# Variants of a minibinder against a bacterial HTH arsR-type domain-containing protein

Target sequence: MFLQNPRNELPDHFLAFANPTRLRILERLAQAGEVSVNDLAEYLHMSQPRISWHLRMLRVGGVIRTRREGRQGYCSIDAENIRRYRERLDQMLGMSSRVKVREEVGA

Starting binder sequence: SKNDLLVDAFRDFIELMENGGLPDEAIDVMLELLDDEDLDPELKEILGDDRKMLEAMEADDDELFNEEFDKIRDKYEKLAKKRKLKNQ

A model of the two together, with the target as the first chain:
Amino acid sequence: MFLQNPRNELPDHFLAFANPTRLRILERLAQAGEVSVNDLAEYLHMSQPRISWHLRMLRVGGVIRTRREGRQGYCSIDAENIRRYRERLDQMLGMSSRVKVREEVGA
Amino acid sequence: SKNDLLVDAFRDFIELMENGGLPDEAIDVMLELLDDEDLDPELKEILGDDRKMLEAMEADDDELFNEEFDKIRDKYEKLAKKRKLKNQ
Repeated sequence: MFLQNPRNELPDHFLAFANPTRLRILERLAQAGEVSVNDLAEYLHMSQPRISWHLRMLRVGGVIRTRREGRQGYCSIDAENIRRYRERLDQMLGMSSRVKVREEVGA
Repeated sequence: SKNDLLVDAFRDFIELMENGGLPDEAIDVMLELLDDEDLDPELKEILGDDRKMLEAMEADDDELFNEEFDKIRDKYEKLAKKRKLKNQ
């Protein structure tokens, strides 16, 4: 059901990357910076509804940020937020160099 | 009414999807309204029938995605016209 509220931020983050088209979108954004939805659709030769839906998946996953200017949408990579998700994963797995490795408590 | 607000949000969603917009605010409104059990069953059916579109997106099947999106738009347009006549 495409009309779902995200509940678990970390799974949504990884699901955002798990599609070849979304990876192509991210490569373009890495090269060009901020790109309009219309320009992205033209670049990838995809319909605007398809691109808009992919961008929603990326935004919900915290991988891109978006802004509107009138009726036009623009997007760019949210590098700071991606870094925060990586830190959360590292902390969860006990692998963060910035978070002290917690001693395993034998309980 | 709640159903009229949902129809309006869905219209905004369709227009933003088709015109290079960002439909996220319209989707948020639709999600909030869809939590109510008193919704028009026809609206629930249209909005709950998105699985084929999502499957097409994951398979990178652009033609199938567009076909399923068009079916949803057509169902919405028929329902919106029917509700407009009913509300007159």

All structures and binding effects described here were computed, not measured.

1. Adding Glu67Lys to the binder was predicted to make binding about the same. Neither side chain kept a steady contact with the target from this position in helix 4, which probably explained why reversing the charge mattered so little. The starting design remained the running best.

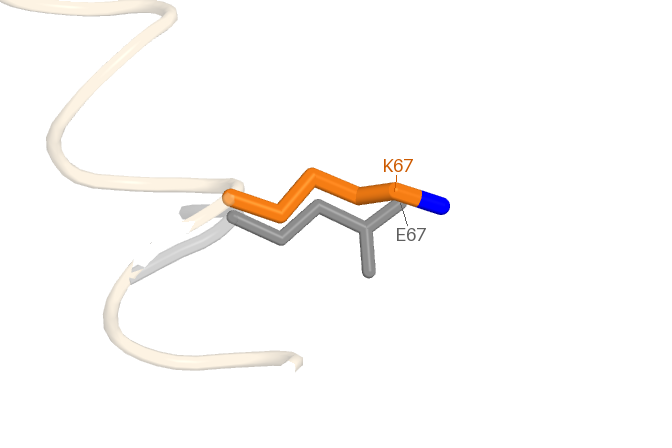
Glu67Lys, with the old side chain gray and the new one orange; target residues, blue in the close-ups, were too distant to draw here. Each close-up shows one of several predicted models, with close polar atoms joined by dashes; the description keeps to bonds found in a majority of the models.

2. After Asp62Ser, the predicted affinity was lower. Asp62, in binder helix 4, had formed a salt bridge with target Arg50, which a short, neutral serine could not reproduce. That loss was a plausible cause, although the mutant could not be placed reliably on the target. Aspartate stayed.

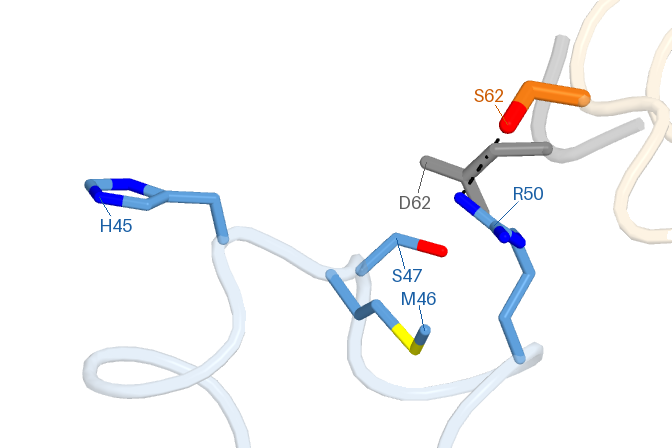
Asp62Ser beside target His45, Met46, Ser47 and Arg50.

3. After Gly21Leu and Met57Trp, the binder was expected to bind far more loosely. The backbone of loop residue Gly21 had hydrogen-bonded to target Ser52, while Met57 in helix 3 had rested against target Trp53 and His54. The mutant had no dependable modelled complex. Leucine may have strained the loop, or tryptophan crowded the interface, but their effects were inseparable and both were dropped.

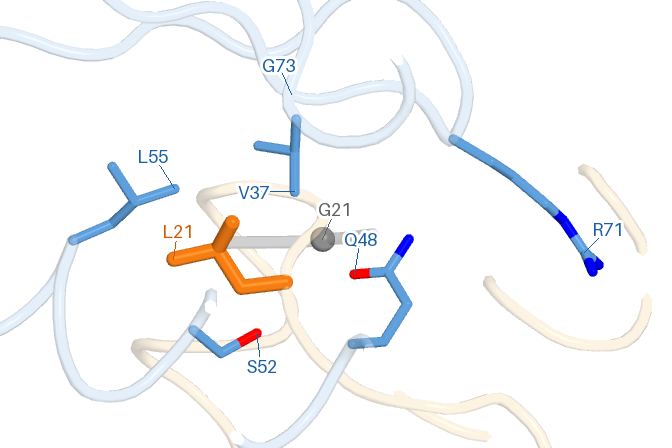
Gly21Leu with nearby target residues, including Gln48, Ser52 and Gly73.

4. Introducing Met17Leu was predicted to weaken binding. Met17, in binder helix 1, had fitted against target Pro49, Ser52 and Trp53. The mutant's placement was uncertain, but since leucine is also hydrophobic, the result suggested a need for methionine's slender, flexible shape. Methionine was retained.

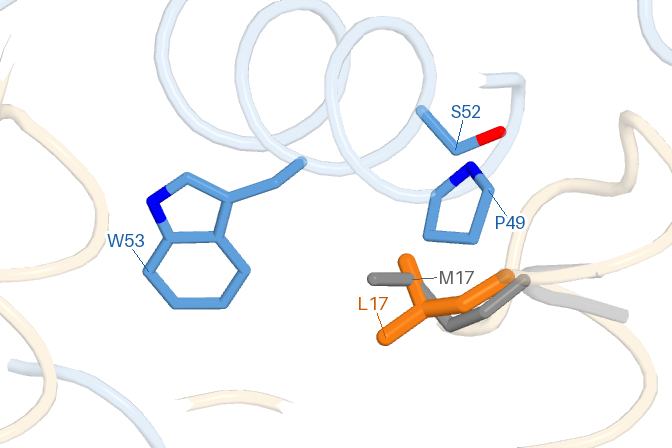
Met17Leu beside target Pro49, Ser52 and Trp53.

5. After Asp50Phe, the computed affinity was higher. Asp50, in binder helix 3, had touched target Met1 and Phe2 and hydrogen-bonded to the latter's backbone. Phenylalanine lay against target Trp53 instead, as did binder Ile27 and Met53, and binder Asp28 gained a salt bridge to target Arg56. Enclosing the indole ring apparently outweighed the contacts lost along the target's N-terminus. This mutant became the running best.

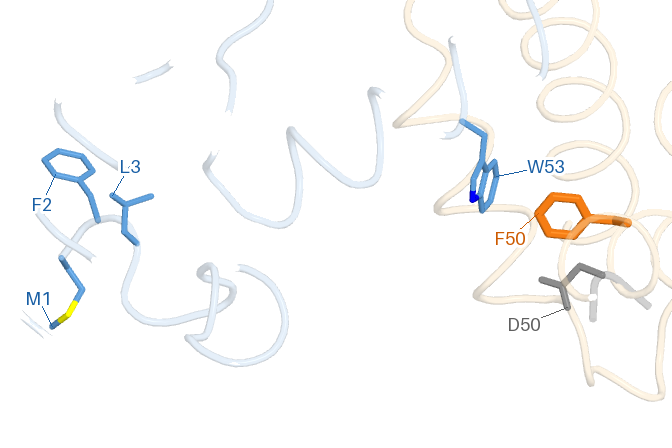
Asp50Phe with target Met1, Phe2, Leu3 and Trp53.

6. After Leu22Ala, the binder was predicted to hold the target more loosely. Leu22 had reached from the loop after helix 1 to target Thr66 and Gly73. No trustworthy arrangement emerged for the mutant, but a methyl group was probably too short to span that gap. The swap was discarded.

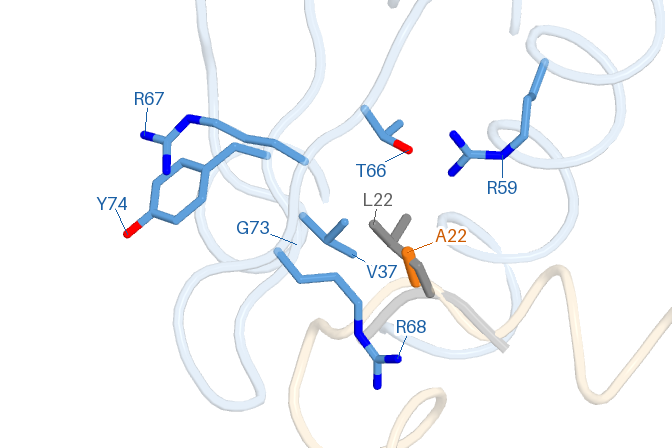
Leu22Ala with nearby target residues, including Arg59, Thr66 and Gly73.

7. Adding Gly20His was expected to make binding weaker. In the same binder loop, Gly20 had used its backbone to hydrogen-bond with target Gln48 and the backbone of target Gly73. A bulky side chain may have hindered this close approach, though the mutant's binding geometry remained unresolved. Glycine stayed.

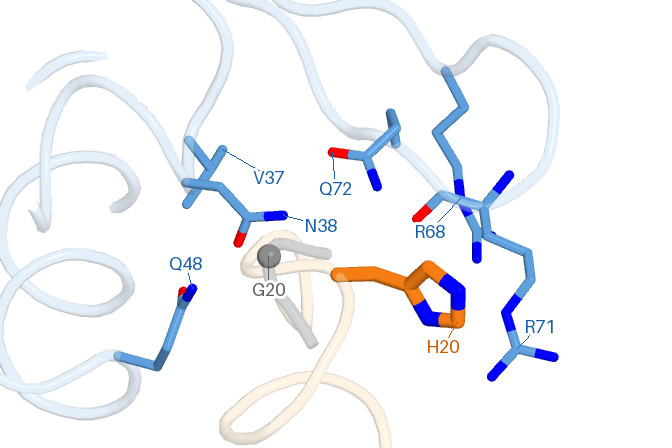
Gly20His with nearby target residues, including Gln48, Arg71 and Gln72.

8. After Ile27Ala, the modelled affinity was higher. From binder helix 2, alanine touched target Trp53 and Arg56 just as isoleucine had. Meanwhile, binder Phe13 and Met17 gained contact with that tryptophan, and the backbone of binder Gly21 hydrogen-bonded to target Ser52. The smaller side chain seemingly let its neighbours settle closer, and it joined the running best.

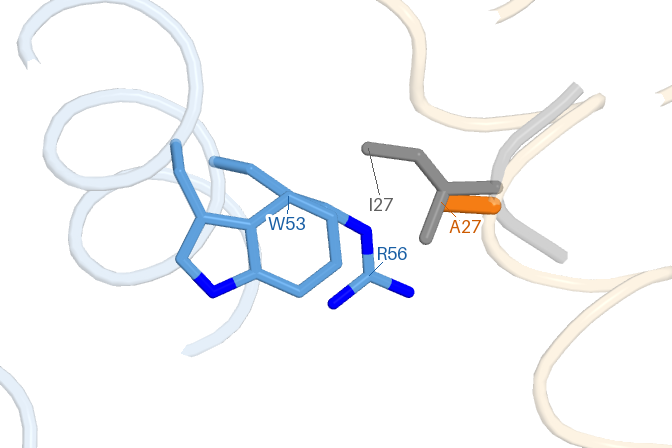
Ile27Ala beside target Trp53 and Arg56.

9. After Leu22Glu and Asn66Met, the binder was predicted to bind more tightly. In the loop, Glu22 replaced leucine's packing against target Thr66 and Gly73 with a salt bridge to target Arg59 and a hydrogen bond to Thr66. In helix 4, Met66 exchanged asparagine's hydrogen bond to target Ser47 for packing against Ser47 and Pro49. Backbone hydrogen bonds also changed, with losses at binder Gly20 and Gly21 and a gain at Met17. Neither swap could be credited alone, and both were carried forward.

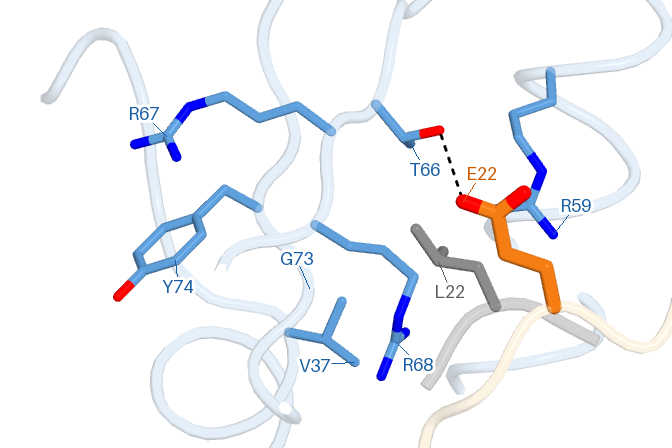
Leu22Glu with nearby target residues, including Arg59, Thr66 and Arg68.

10. Adding Glu32Ala made no appreciable difference to predicted binding. Neither residue engaged the target consistently from this site in binder helix 2, so removing the carboxylate appeared to cost little. The running best kept Glu32.

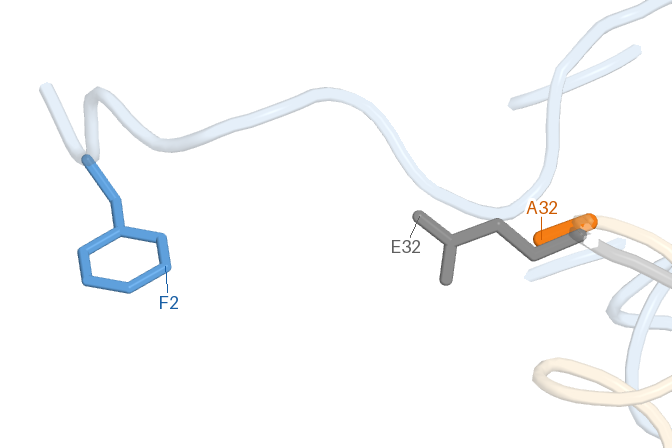
Glu32Ala near target Phe2.

11. After Met17Tyr, the computed affinity was far lower. Binder Met17 had lain against target Pro49 and Trp53, with its backbone hydrogen-bonded to target Ser52. The mutant found no convincing position on the target and was dropped. Together with the leucine result, this suggested that the site suited a flexible chain better than a branch or a rigid ring.

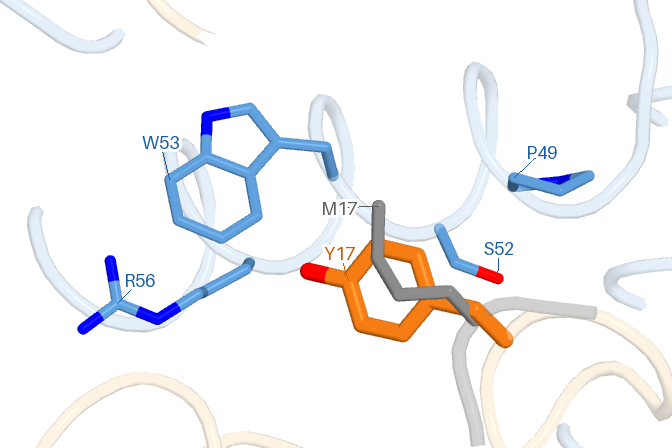
Met17Tyr beside target Pro49, Ser52, Trp53 and Arg56.

12. After Asp62Glu, the binder was expected to bind much more loosely. Glutamate preserved the salt bridge to target Arg50 and also reached target Trp53 and His54. However, the binder shifted, and its Phe13 and Met17 lost their hold on that tryptophan. The extra methylene apparently maintained the ion pair at the expense of packing elsewhere, so Asp62 stayed.

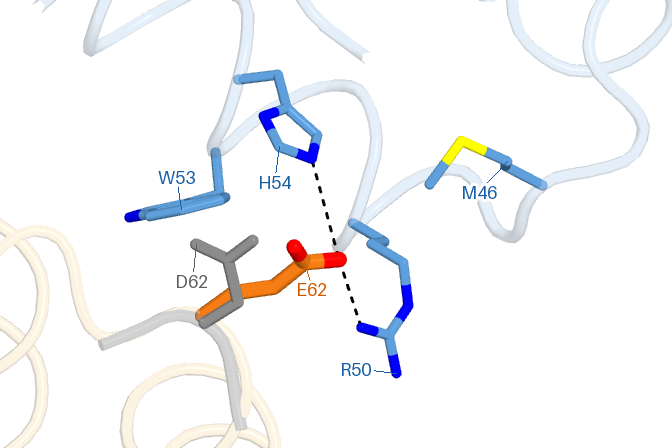
Asp62Glu with target Met46, Arg50, Trp53 and His54, the old binder superposed on the new pose.

13. Adding Glu22Leu and Phe65Pro was predicted to weaken binding greatly. The first swap removed the loop carboxylate that had engaged target Arg59 and Thr66. The second removed a ring lying against target Pro49, Arg50 and Trp53, and proline, lacking an amide hydrogen, may also have disrupted helix 4. The complex could not be modelled with confidence, nor the two effects separated. Neither swap was kept.

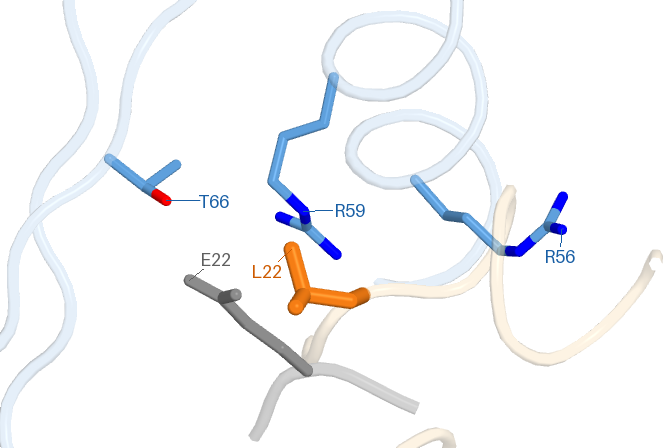
Glu22Leu with target Arg56, Arg59 and Thr66, the mutant superposed on the earlier design's pose.

14. After Asp35Asn, the predicted affinity was about the same. This position, in the loop after binder helix 2, made no lasting target contact as either acid or amide, so its charge seemed unimportant. The running best was unchanged.

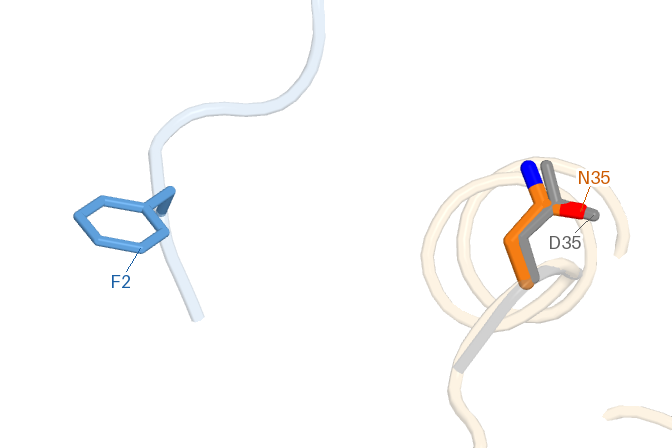
Asp35Asn near target Phe2.

15. After Asp24Gln, the binder was modelled as binding far more loosely. Asp24, in helix 2, had touched target Arg56 and formed a salt bridge with target Arg59. Glutamine still met Arg59 and hydrogen-bonded to it, but the longer, neutral side chain appeared a poor substitute for a carboxylate at this basic patch. Aspartate was retained.

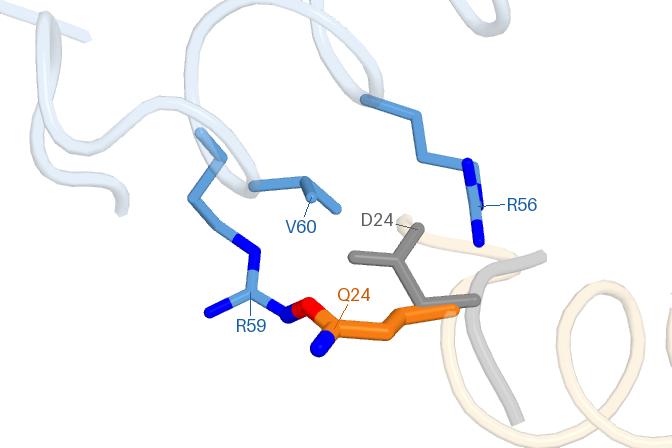
Asp24Gln beside target Arg56, Arg59 and Val60.

16. Adding Met57Asp to the binder was predicted to tighten binding. Methionine had leaned from helix 3 onto target Trp53 and His54. Aspartate still touched that tryptophan, formed salt bridges with target Arg22 and Arg50, and hydrogen-bonded through its backbone to target Asn19. Binder Asp60 also gained contacts with target Asn19, Pro20 and Thr21. Pairing with the nearby arginines probably explained the gain, and the mutant became the running best.

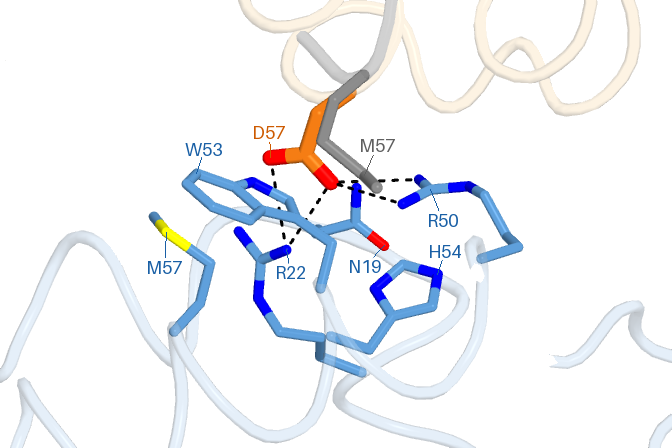
Binder Met57Asp with target residues including Asn19, Arg22, Arg50 and Trp53.

17. After Asp57Trp, the computed affinity was much lower. The new indole lay against the target's Trp53, His54 and Met57, but the salt bridges to target Arg22 and Arg50 disappeared, as did hydrogen bonds to target Asn19. Hydrophobic bulk apparently could not repay the loss of this polar network, and binder Asp57 stayed.

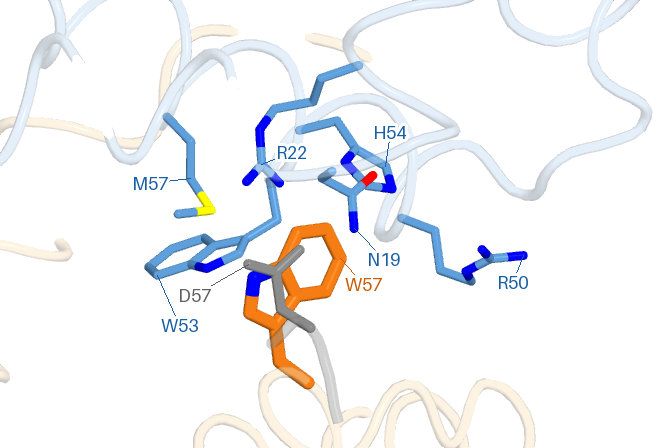
Binder Asp57Trp with target residues including Arg22, Arg50, Trp53, His54 and Met57.

18. After Phe13Pro and Glu32His, the binder was expected to bind far less tightly. In the running best, Phe13 had touched target Trp53, and Glu32 had come to touch target Met1. Neither replacement held a steady contact, the binder shifted, and its Met17 left the tryptophan. Proline in helix 1 was the likelier cause, since position 32 had earlier tolerated alanine, but neither swap was tested alone. Both were discarded.

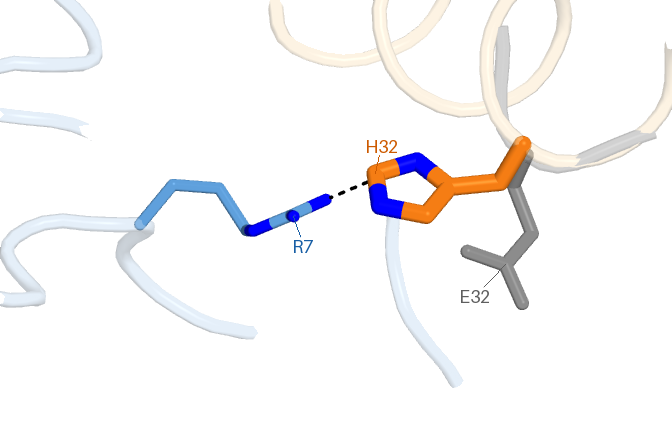
Glu32His near target Arg7, the old binder superposed on the new pose.

19. Adding Lys84Gly was predicted to leave binding much as before. Near the end of binder helix 4, neither residue had a persistent partner on the target, which probably explained the tolerance for glycine. The swap was not carried forward.

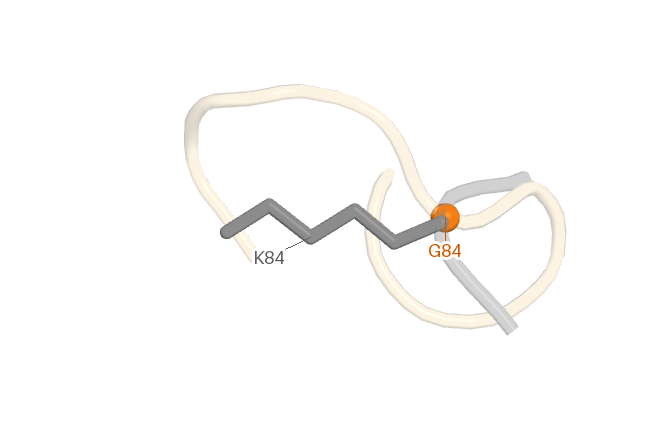
Lys84Gly, with no target residue near enough to draw.

The best design overall was mutant 16, which combined Leu22Glu, Ile27Ala, Asp50Phe, Met57Asp and Asn66Met. Its interface was modelled with confidence, and its predicted binding was far stronger than that of the starting design.

Final binder sequence: SKNDLLVDAFRDFIELMENGGEPDEAADVMLELLDDEDLDPELKEILGDFRKMLEADEADDDELFMEEFDKIRDKYEKLAKKRKLKNQ

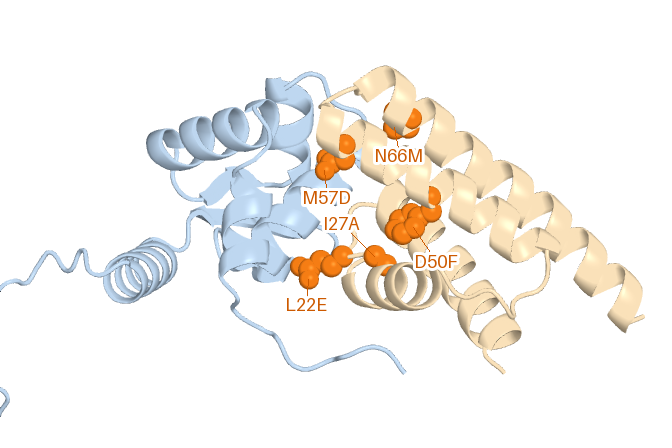
The final complex, with the target pale blue, the binder pale orange and the side chains that differ from the start as orange spheres.

The predictions favored a binder that surrounded target Trp53 with nonpolar side chains: aromatic Phe13, Phe50 and Phe65, flexible Met17, small Ala27, and Met53 and Leu54 alongside. Binder Met17, Met66 and Phe69 covered target Pro49. Around this core, the favored chemistry was acidic, with binder Glu22 and Asp24 facing target Arg59, binder Asp28 facing target Arg56, and binder Asp57, Asp60 and Asp62 gathered at target Arg50. Asp57 also reached target Arg22.

The predictions argued against neutral replacements at binder positions 24, 57 and 62, a longer acid at 62, a branched or aromatic residue at 17, and a very short one at 22. They also favored keeping Gly20 and, less certainly because the evidence came from paired swaps, keeping Gly21 and avoiding proline in the interface helices. The single swaps at positions 32, 35, 67 and 84 offered no predicted advantage.